Mutating a nanobody against a phage gp6-like connector protein

The target was a phage gp6-like head-tail connector protein, with this sequence: MIDLAKAKLHCRVDHDDEDTLIQAYIDAANEQIQAHLDRKVITTEAERVNENDLVDNKALDAARLLFVAHLYANREATIQATIELPLGYWSLIQPYRNMGV

The starting nanobody, numbered sequentially along its chain, was: QVQLVESGGGLVQAGGSLRLSCAASGRTENIILVAWFRRAPGKEREFVAAILWSGGRSYYTDSVKGRFTISRDHAKNTVSLQMNSLRPEDTAVYYCAAALLDVETGKLKDSWGQGTRVTVSA

Backbone model:
Amino acid sequence: MIDLAKAKLHCRVDHDDEDTLIQAYIDAANEQIQAHLDRKVITTEAERVNENDLVDNKALDAARLLFVAHLYANREATIQATIELPLGYWSLIQPYRNMGV
Amino acid sequence: QVQLVESGGGLVQAGGSLRLSCAASGRTENIILVAWFRRAPGKEREFVAAILWSGGRSYYTDSVKGRFTISRDHAKNTVSLQMNSLRPEDTAVYYCAAALLDVETGKLKDSWGQGTRVTVSA
């Protein structure tokens, strides 16, 4: 899990004016990572409800930072660019994807 | 592609209310969140409110908490901003923006509306 301070550092934000927006981006990244994995991400093993639940890890933190950085970079009003999520994002999460059954 | 059209702006006296609407069309299944931004004359654009499209959690900048409410209607593909207890400092052009993720291509982009003007007189 990443916090606001780490997301701001990664995005090179040196002010507090967009803290709530960046938090919304962190939460959106967390939702999308779980959707991409088809698994719930939990903080500790003690929180496990389903066998398929995934305990959080540093690879997912790196993926969160990449996702948030892309959302933040694309928020500019005058920029109309399509930017793919980097191959690094997909490489970070792919080993943890739910393979079914 | 997603197209966004804002409406509901206008002139209102301080203490009054306005409801902004942002209608989304096109590939709306790609929307992951919608946000409202505003730009006052001579100032930089600032964040106002956001809502996660799927989960529905809402977020507000401090200066509008308790006065503004963001909501979404999946059936109509709209996001609304209910603005109550308006103040002269809320005067700005308001923009809606959607963050879009196409899961087939992995493309992440923003789509922006043209803006709607809100003027709050003293």

All structures, and all verdicts on whether a mutation helped, hurt or preserved binding, were computed rather than measured.

Round 1 made four mutations in the nanobody: Ile32 to Phe, Tyr59 to Met, Ala99 to Val and Gly106 to Phe. Ile32 in CDR1 had rested on target Gln32 and Phe67, while Tyr59 in CDR2 lay against target Thr20, Ala24 and Asp27, hydrogen bonding to the aspartate. In CDR3, Ala99 grazed target Leu71 and Gly106 shared a backbone hydrogen bond with target Leu85. Predicted binding was greatly reduced, so the starting design remained the reference, the best design so far. The variant could not be placed reliably on the target, and no single mutation could be blamed.

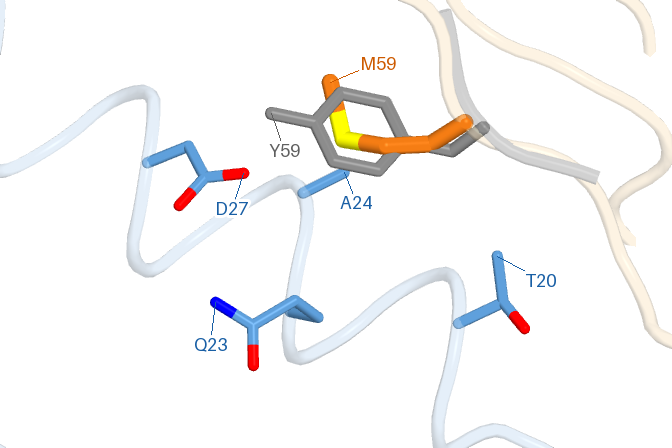
Tyr59 to Met, with the old side chain in gray, the new one in orange, and target Thr20, Gln23, Ala24 and Asp27 in blue. The close-ups each come from a single predicted structure, whose polar contacts are dashed; only those that persist from model to model count as bonds in the text.

Round 2 changed Ser58 to Thr in CDR2 and Lys107 to Arg in CDR3. The serine had no stable contact, and the lysine lay against Thr82 and Glu84 on a target strand. Predicted binding was essentially unchanged, and neither mutation was kept. Thr58 also found no partner and Arg107 touched the same residues as the lysine, as might be expected of conservative swaps.

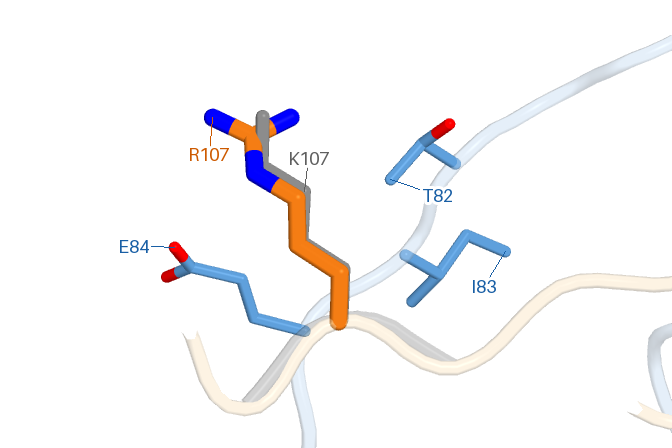
Lys107 to Arg beside target Thr82, Ile83 and Glu84.

In round 3, the mutation was Lys109 to Tyr, at a CDR3 position that had only brushed target Ala81 and Thr82. Predicted affinity was higher, and this variant became the reference. The tyrosine settled against Thr82, probably because a flat ring offered the strand a steadier surface than a flexible lysine had.

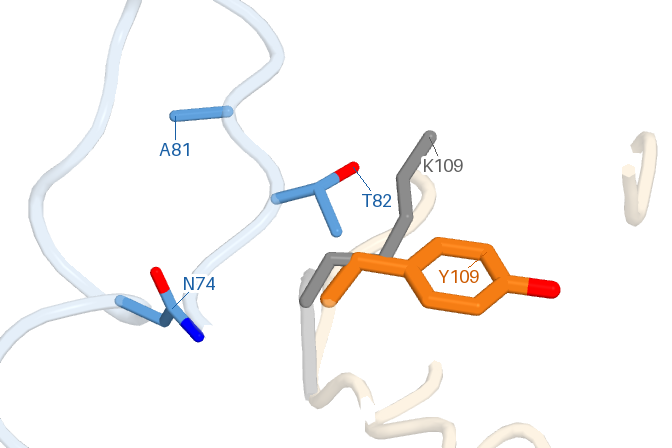
Lys109 to Tyr near target Asn74, Ala81 and Thr82.

Round 4 mutated the next residue, Asp110, to Tyr. The aspartate had touched target Asn74. Predicted affinity stayed about level, and the reference stood. The tyrosine hydrogen bonded to target Tyr25 and the backbone of Leu71, and lay against Leu71, Asn74 and Arg75. The contacts did not explain why this broader interface brought no gain.

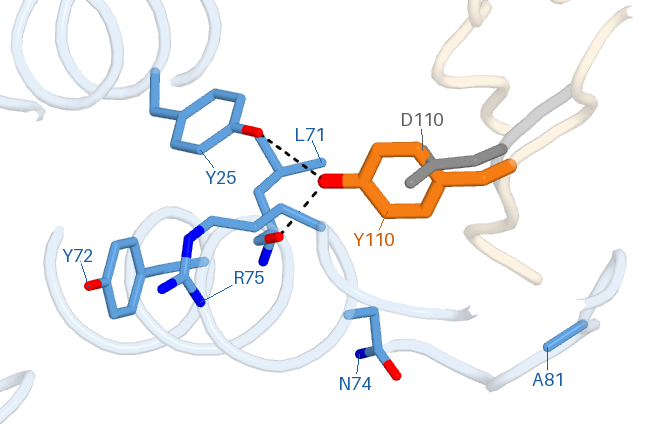
Asp110 to Tyr among target Tyr25, Leu71, Asn74 and Arg75.

Round 5 combined Arg57 to Asn, Tyr59 to Leu, Gly106 to Phe and Leu108 to Val. In CDR2, Arg57 had formed a salt bridge and Tyr59 a hydrogen bond with target Asp27. In CDR3, Gly106 and Leu108 bonded backbone to backbone with target Leu85 and Ile83, and the leucine nestled among target Phe67, His70, Leu71 and Leu85. The set was predicted to impair binding severely and was dropped. No dependable model of the complex emerged, but removing the partners of Asp27 while shortening a well-packed leucine may have loosened both loops.

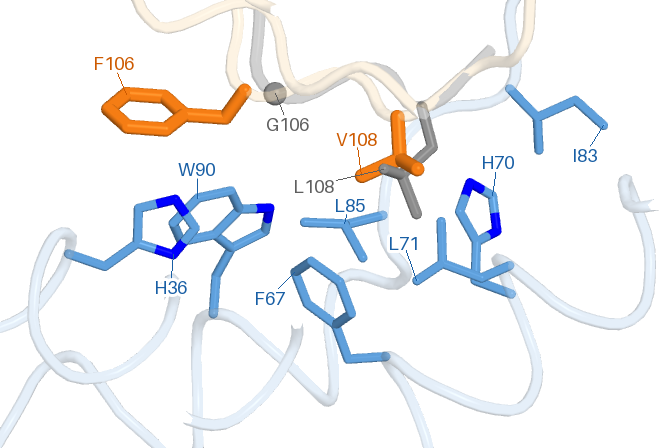
Leu108 to Val and Gly106 to Phe, with target Phe67, His70, Leu71, Leu85 and Trp90.

Round 6 paired Glu104 to Lys with Asp110 to Tyr, both in CDR3. Glu104 had made no lasting contact, and Asp110 touched target Asn74. Predicted binding was improved, and both mutations entered the reference. Tyr110 hydrogen bonded to target Tyr25 and packed against it, Leu71, Asn74 and Arg75, while Lys104 found no steady partner. Since the tyrosine alone had been neutral, Lys104 apparently mattered, by itself or in combination. Direct contacts did not explain this, though replacing a negative charge with a positive one might suit a target rich in acidic residues.

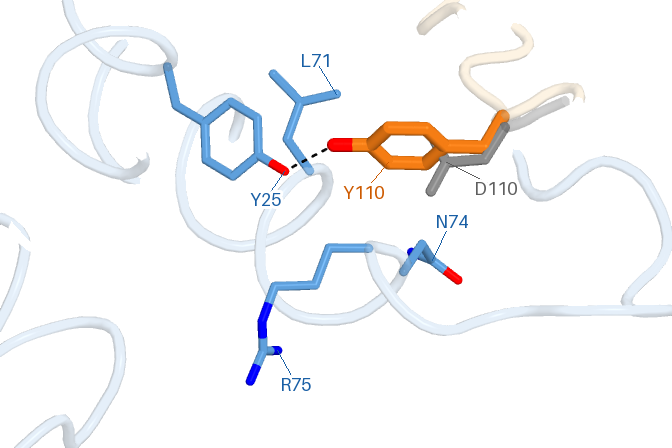
Asp110 to Tyr with target Tyr25, Leu71, Asn74 and Arg75.

Round 7 changed Tyr110 to Met, replacing the ring that touched target Tyr25, Leu71, Asn74 and Arg75. Predicted binding was about the same, so the tyrosine stayed. Methionine retained only Asn74, and binder Leu101 left target Phe67. Meanwhile, binder Arg45 gained a hydrogen bond to the backbone of target Arg75, and the Leu108 backbone gained one to target His70. These shifts may have compensated, or the ring's contacts may have been worth little, as round 4 suggested.

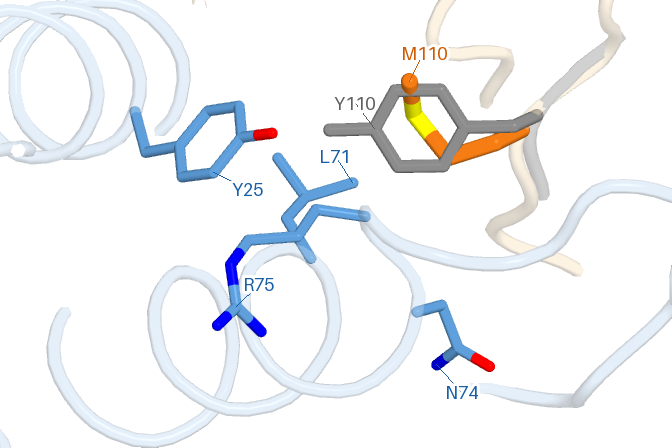
Tyr110 to Met beside target Tyr25, Leu71, Asn74 and Arg75.

Round 8 brought Leu52 to Val and Tyr109 to Asn. Leu52 in CDR2 had covered Asp27, Ala28 and Glu31 on a target helix, and Tyr109 leaned on target Thr82. Predicted affinity was lower, and the pair was discarded. Val52 kept those helix contacts and added Ala24, but Asn109 only skimmed the strand. The salt bridge from Arg57 to target Asp27 disappeared, as did the contacts of Leu101 with target His36 and Leu108 with target Leu85. Either smaller side chain could have unsettled the fit.

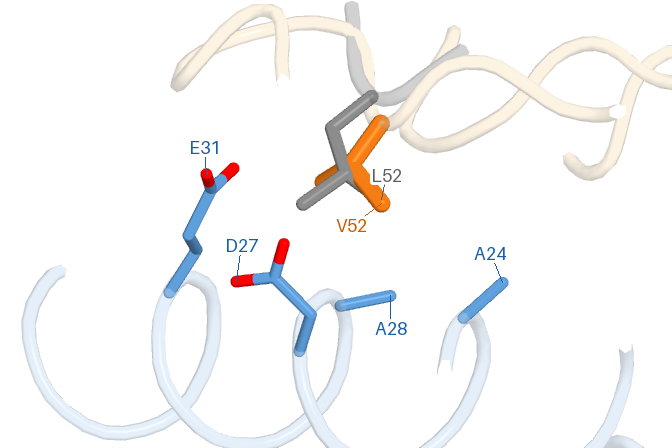
Leu52 to Val against target Ala24, Asp27, Ala28 and Glu31.

Round 9 introduced Ile32 to Leu, Tyr59 to Lys, Thr105 to Pro and Gly106 to Ile. Ile32 had touched target Gln32 and Phe67, and Tyr59 spanned target Thr20, Gln23, Ala24 and Asp27. Thr105 grazed target Glu84, and Gly106 bonded to the backbone of target Leu85. The combination was expected to reduce affinity sharply and was not kept. Leu32 and Pro105 preserved the old contacts, while Lys59 formed a salt bridge with Asp27 but left Thr20. Ile106 lay against target Leu85 and Trp90 without the backbone bond. Losing that bond or the tyrosine ring plausibly outweighed the new contacts.

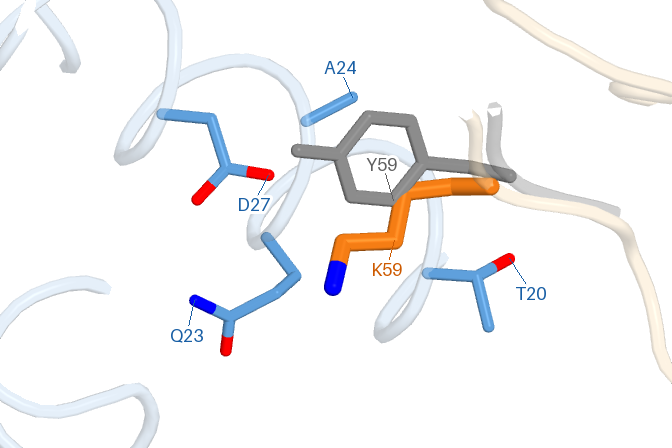
Tyr59 to Lys alongside target Thr20, Gln23, Ala24 and Asp27.

In round 10, the mutations were Leu33 to Gln in CDR1 and Leu101 to Ile in CDR3. Leu33 had rested on target Tyr25, and Leu101 reached target Gln32, His36, Phe67 and Leu85. Predicted affinity was far lower, leaving the reference in place. With no trustworthy structure, the cause was uncertain: a polar amide may have suited the Tyr25 ring poorly, or isoleucine's branch near the backbone may have strained CDR3.

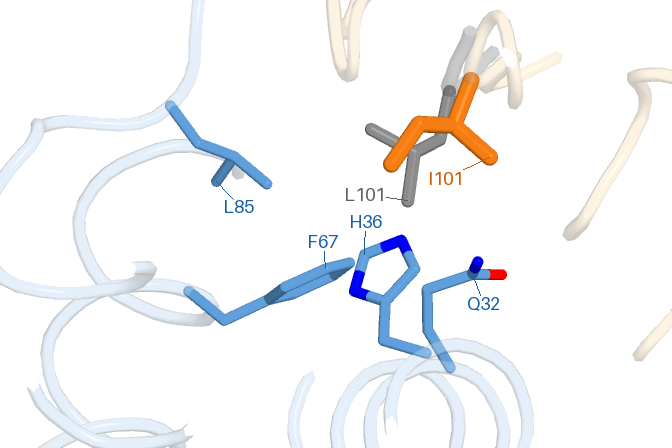
Leu101 to Ile with target Gln32, His36, Phe67 and Leu85.

Round 11 changed only Gly106 to Lys. The glycine's contribution had been its backbone hydrogen bond with target Leu85. The mutation was predicted to improve binding and joined the reference. Lys106 kept that bond and laid its side chain against target Glu84 and Trp90. Elsewhere, the Leu108 backbone gained a hydrogen bond to target His70, and Leu101 lost target His36 and Phe67. The likely benefit was a long side chain covering surface that glycine could not reach, with the backbone pairing intact.

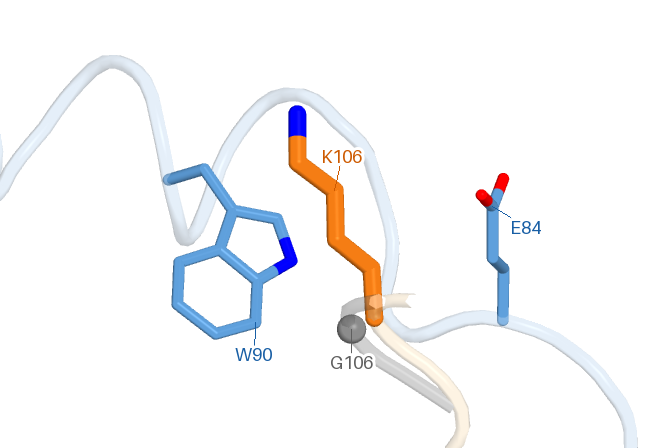
Gly106 to Lys beside target Glu84 and Trp90.

Round 12 combined Leu52 to His, Leu101 to His, Leu108 to Ile and Tyr110 to Val. Leu52 had touched target Asp27, Ala28 and Glu31, and Leu101 touched target Gln32. Leu108 occupied the hydrophobic patch around target Phe67, while Tyr110 reached target Tyr25, Leu71, Asn74 and Arg75. Predicted binding was much reduced, and the reference held. No convincing binding arrangement was found, perhaps because several packing side chains changed polarity or shape at once.

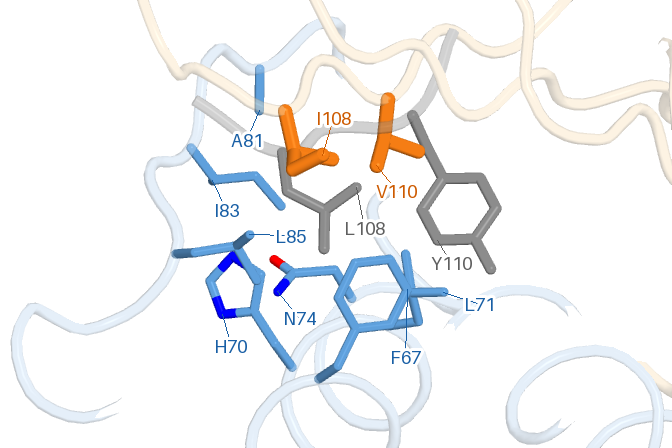
Leu108 to Ile and Tyr110 to Val near target Phe67, His70, Leu71, Asn74 and Leu85.

Round 13 tested Tyr59 to Val alone. The tyrosine had stretched across target Thr20, Gln23, Ala24 and Asp27, hydrogen bonding to the last. This mutation was expected to reduce affinity greatly and was rejected. Valine reached only Thr20 and Ala24, and new contacts from binder Arg57 and Tyr60 did not make up the difference. The site seemed to need a broad ring with a hydroxyl at its tip. Losing this tyrosine could also have contributed to the drops in rounds 1, 5 and 9.

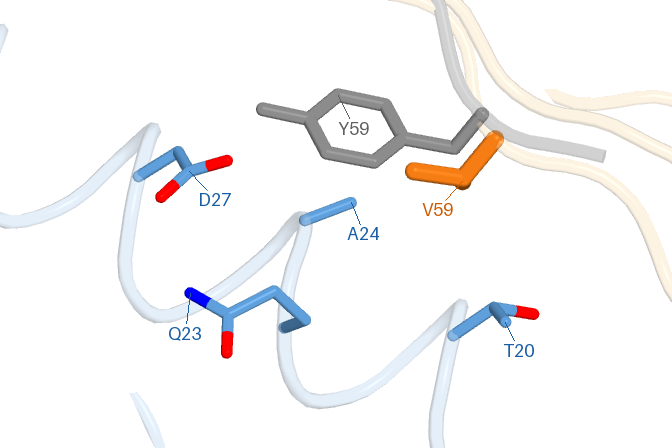
Tyr59 to Val against target Thr20, Gln23, Ala24 and Asp27.

Round 14 mutated Gly55 to Ser, at a CDR2 position in faint contact with target Glu31. Predicted binding was effectively unchanged, so the glycine remained. The serine did hydrogen bond to Glu31, but such a bond may gain little when it merely replaces bonds to water.

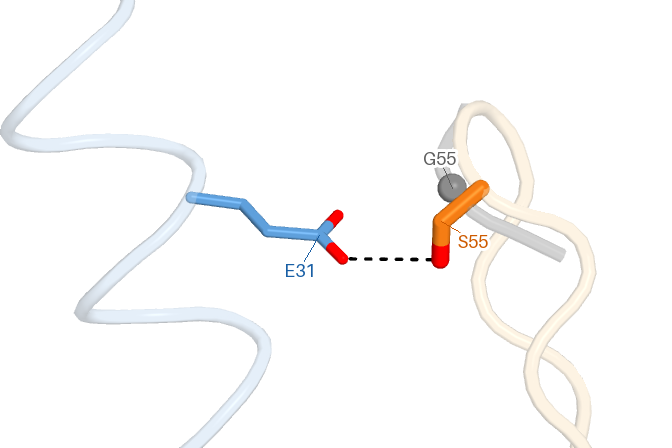
Gly55 to Ser next to target Glu31.

Round 15 made four CDR3 mutations: Ala99 to His, Leu101 to Gly, Lys107 to Arg and Tyr109 to Lys. Ala99 had just reached target Leu71, and Leu101 touched target Gln32. Along the target strand, Lys107 met Thr82 and Glu84, and Tyr109 met Ala81 and Thr82. Together they were expected to enhance affinity, and all four passed into the reference.

His99 hydrogen bonded to target Tyr25 and packed against it and Leu71. Gly101 made no steady contact, Arg107 kept the old partners, and Lys109 held Thr82. Binder Tyr110 gained hydrogen bonds to target His70, and the Val2 backbone gained one to target Gln80, although Ile32, Leu52 and Leu108 gave up some contact. Filling the space beside Tyr25 was a plausible source of the gain, but His99 was never tested alone.

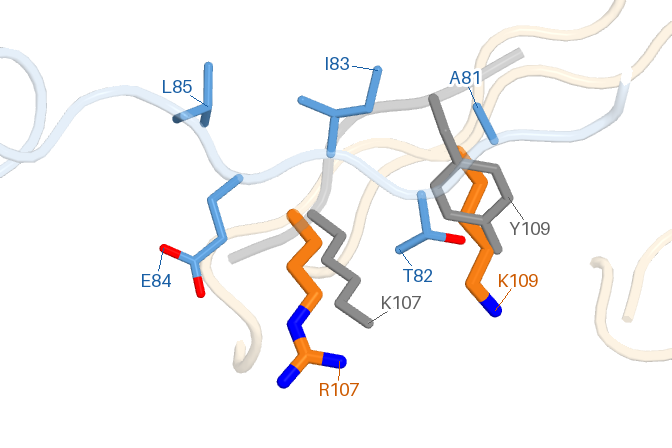
Lys107 to Arg and Tyr109 to Lys along target Ala81 through Leu85.

Round 16 tried Ile32 to Thr, Leu52 to Lys, Tyr59 to Leu and Ser111 to Gln. Ile32 had contacted target Gln32, Leu52 covered target Asp27 and Ala28, Tyr59 held its site on the same helix, and Ser111 in CDR3 touched target Gln80. Predicted affinity was much lower, and nothing was carried forward. The modelled complex was too uncertain to interpret, though round 13 suggested that removing Tyr59 might have been enough.

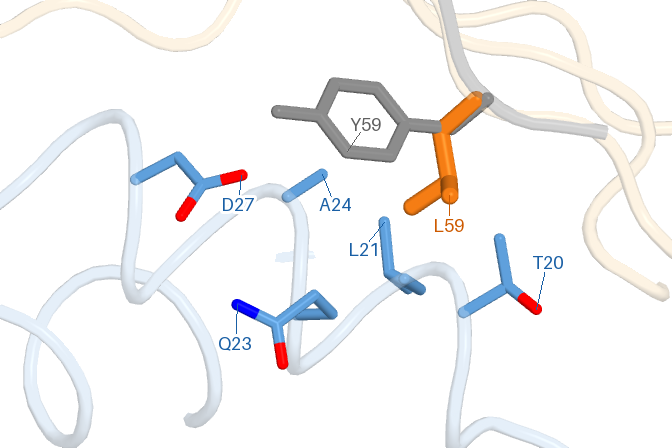
Tyr59 to Leu, with the variant laid onto the reference's pose, near target Thr20, Gln23, Ala24 and Asp27.

Round 17 changed Tyr110 to Lys and Ser111 to Thr. In this reference, Tyr110 had hydrogen bonded to target His70, packed against His70, Leu71 and Asn74, and paired with the backbone of target Ala81. Ser111 touched target Gln80. The mutations were predicted to impair binding and were set aside. Thr111 kept Gln80, and Lys110 kept the Ala81 pairing but turned toward target Arg75 and the Asn74 backbone. Arg107 gained a salt bridge with target Glu84, while Lys106 lost its backbone bond to target Leu85. That loss, or the departure from His70 and Leu71, may have caused the decline.

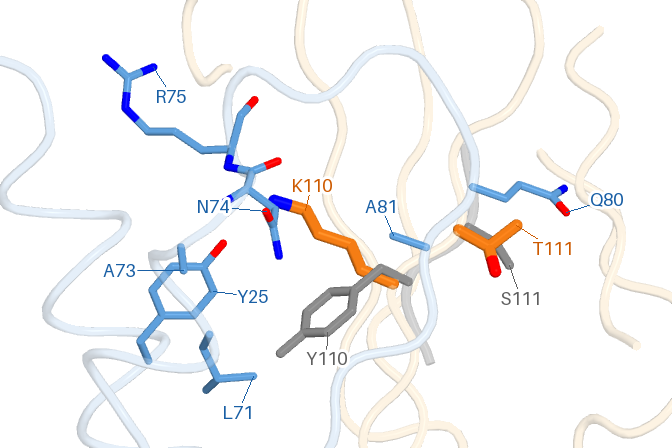
Tyr110 to Lys and Ser111 to Thr with target Leu71, Asn74, Arg75, Gln80 and Ala81.

Round 18 combined Leu52 to Arg, His99 to Met, Arg107 to Asn and Leu108 to Ile. Leu52 had lain on target Asp27 and Ala28, His99 on target Tyr25 and Leu71, Arg107 on target Thr82 and Glu84, and Leu108 on target Phe67, His70 and Leu85. Predicted binding was strongly reduced, and the reference was retained. Arg52 traded its packing for a salt bridge with target Glu31, Met99 lost Tyr25, Asn107 lost Glu84, and binder Tyr59 slipped off target Thr20. Ile108 preserved the leucine's contacts, so the damage may have come from the other mutations, though none was isolated.

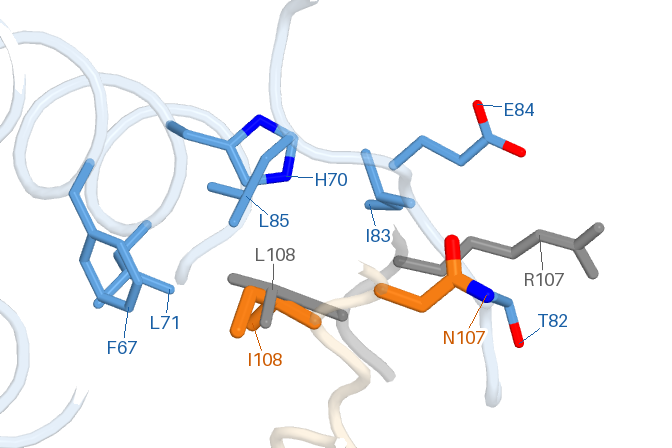
Leu108 to Ile and Arg107 to Asn among target Phe67, His70, Thr82, Glu84 and Leu85.

Round 19 mutated Lys106 to Tyr. The lysine had rested on target Trp90 and shared a backbone bond with target Leu85. Predicted affinity was about the same, and the lysine stayed. Tyrosine kept the bond and spread across target His36, Leu85, Tyr89, Trp90 and Ile93. The position evidently had room for a ring, but with Trp90 covered and the backbone paired, extra surface seemed to add little.

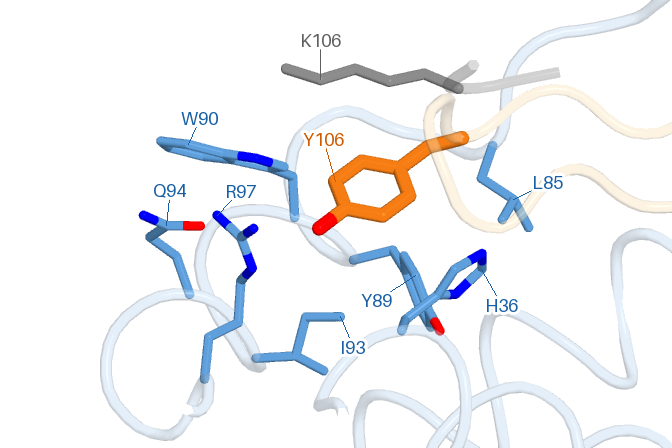
Lys106 to Tyr with target His36, Leu85, Tyr89, Trp90 and Ile93.

The best design overall was the reference from round 15, with far higher predicted affinity than the start. It carried Ala99 to His, Leu101 to Gly, Glu104 to Lys, Gly106 to Lys, Lys107 to Arg and Asp110 to Tyr, while position 109 had returned to lysine.

Its sequence was: QVQLVESGGGLVQAGGSLRLSCAASGRTENIILVAWFRRAPGKEREFVAAILWSGGRSYYTDSVKGRFTISRDHAKNTVSLQMNSLRPEDTAVYYCAAHLGDVKTKRLKYSWGQGTRVTVSA

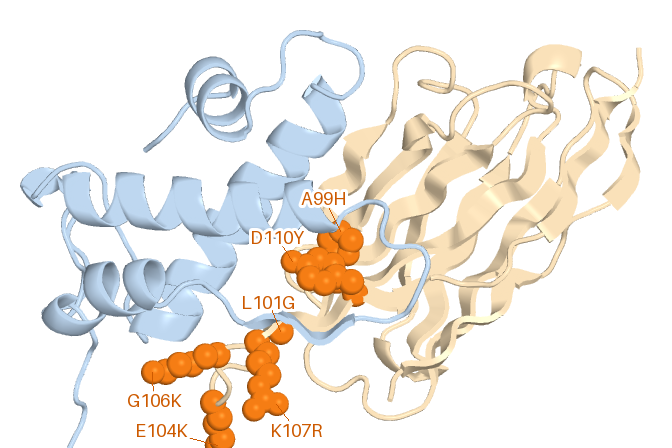
The whole final complex, with the target in pale blue, the nanobody in pale orange, and side chains that differ from the start as orange spheres.

Along the target helix from Thr20 to Gln32, the predictions most clearly favored a tyrosine at binder position 59, able both to cover the surface and to hydrogen bond with target Asp27. The best design surrounded it with Arg57 for the salt bridge and with hydrophobic side chains at 32, 33 and 52, although these were only mutated in combinations. Framework Phe37 and Phe47 covered target Leu21 and were never varied.

In CDR3, the predictions favored backbone pairing from binder positions 106, 108 and 110 to target Leu85, Ile83 and Ala81, with leucine at 108 and a side chain at 106, lysine or tyrosine, that reached target Trp90 while keeping its backbone bond. His99 and Lys104 belonged to improved combinations, and position 110 accepted tyrosine or methionine about equally. The changes to avoid were replacing Tyr59, disturbing the backbone pairing and altering several packing residues at once. An extra hydrogen bond or a wider footprint did not by itself ensure higher predicted affinity.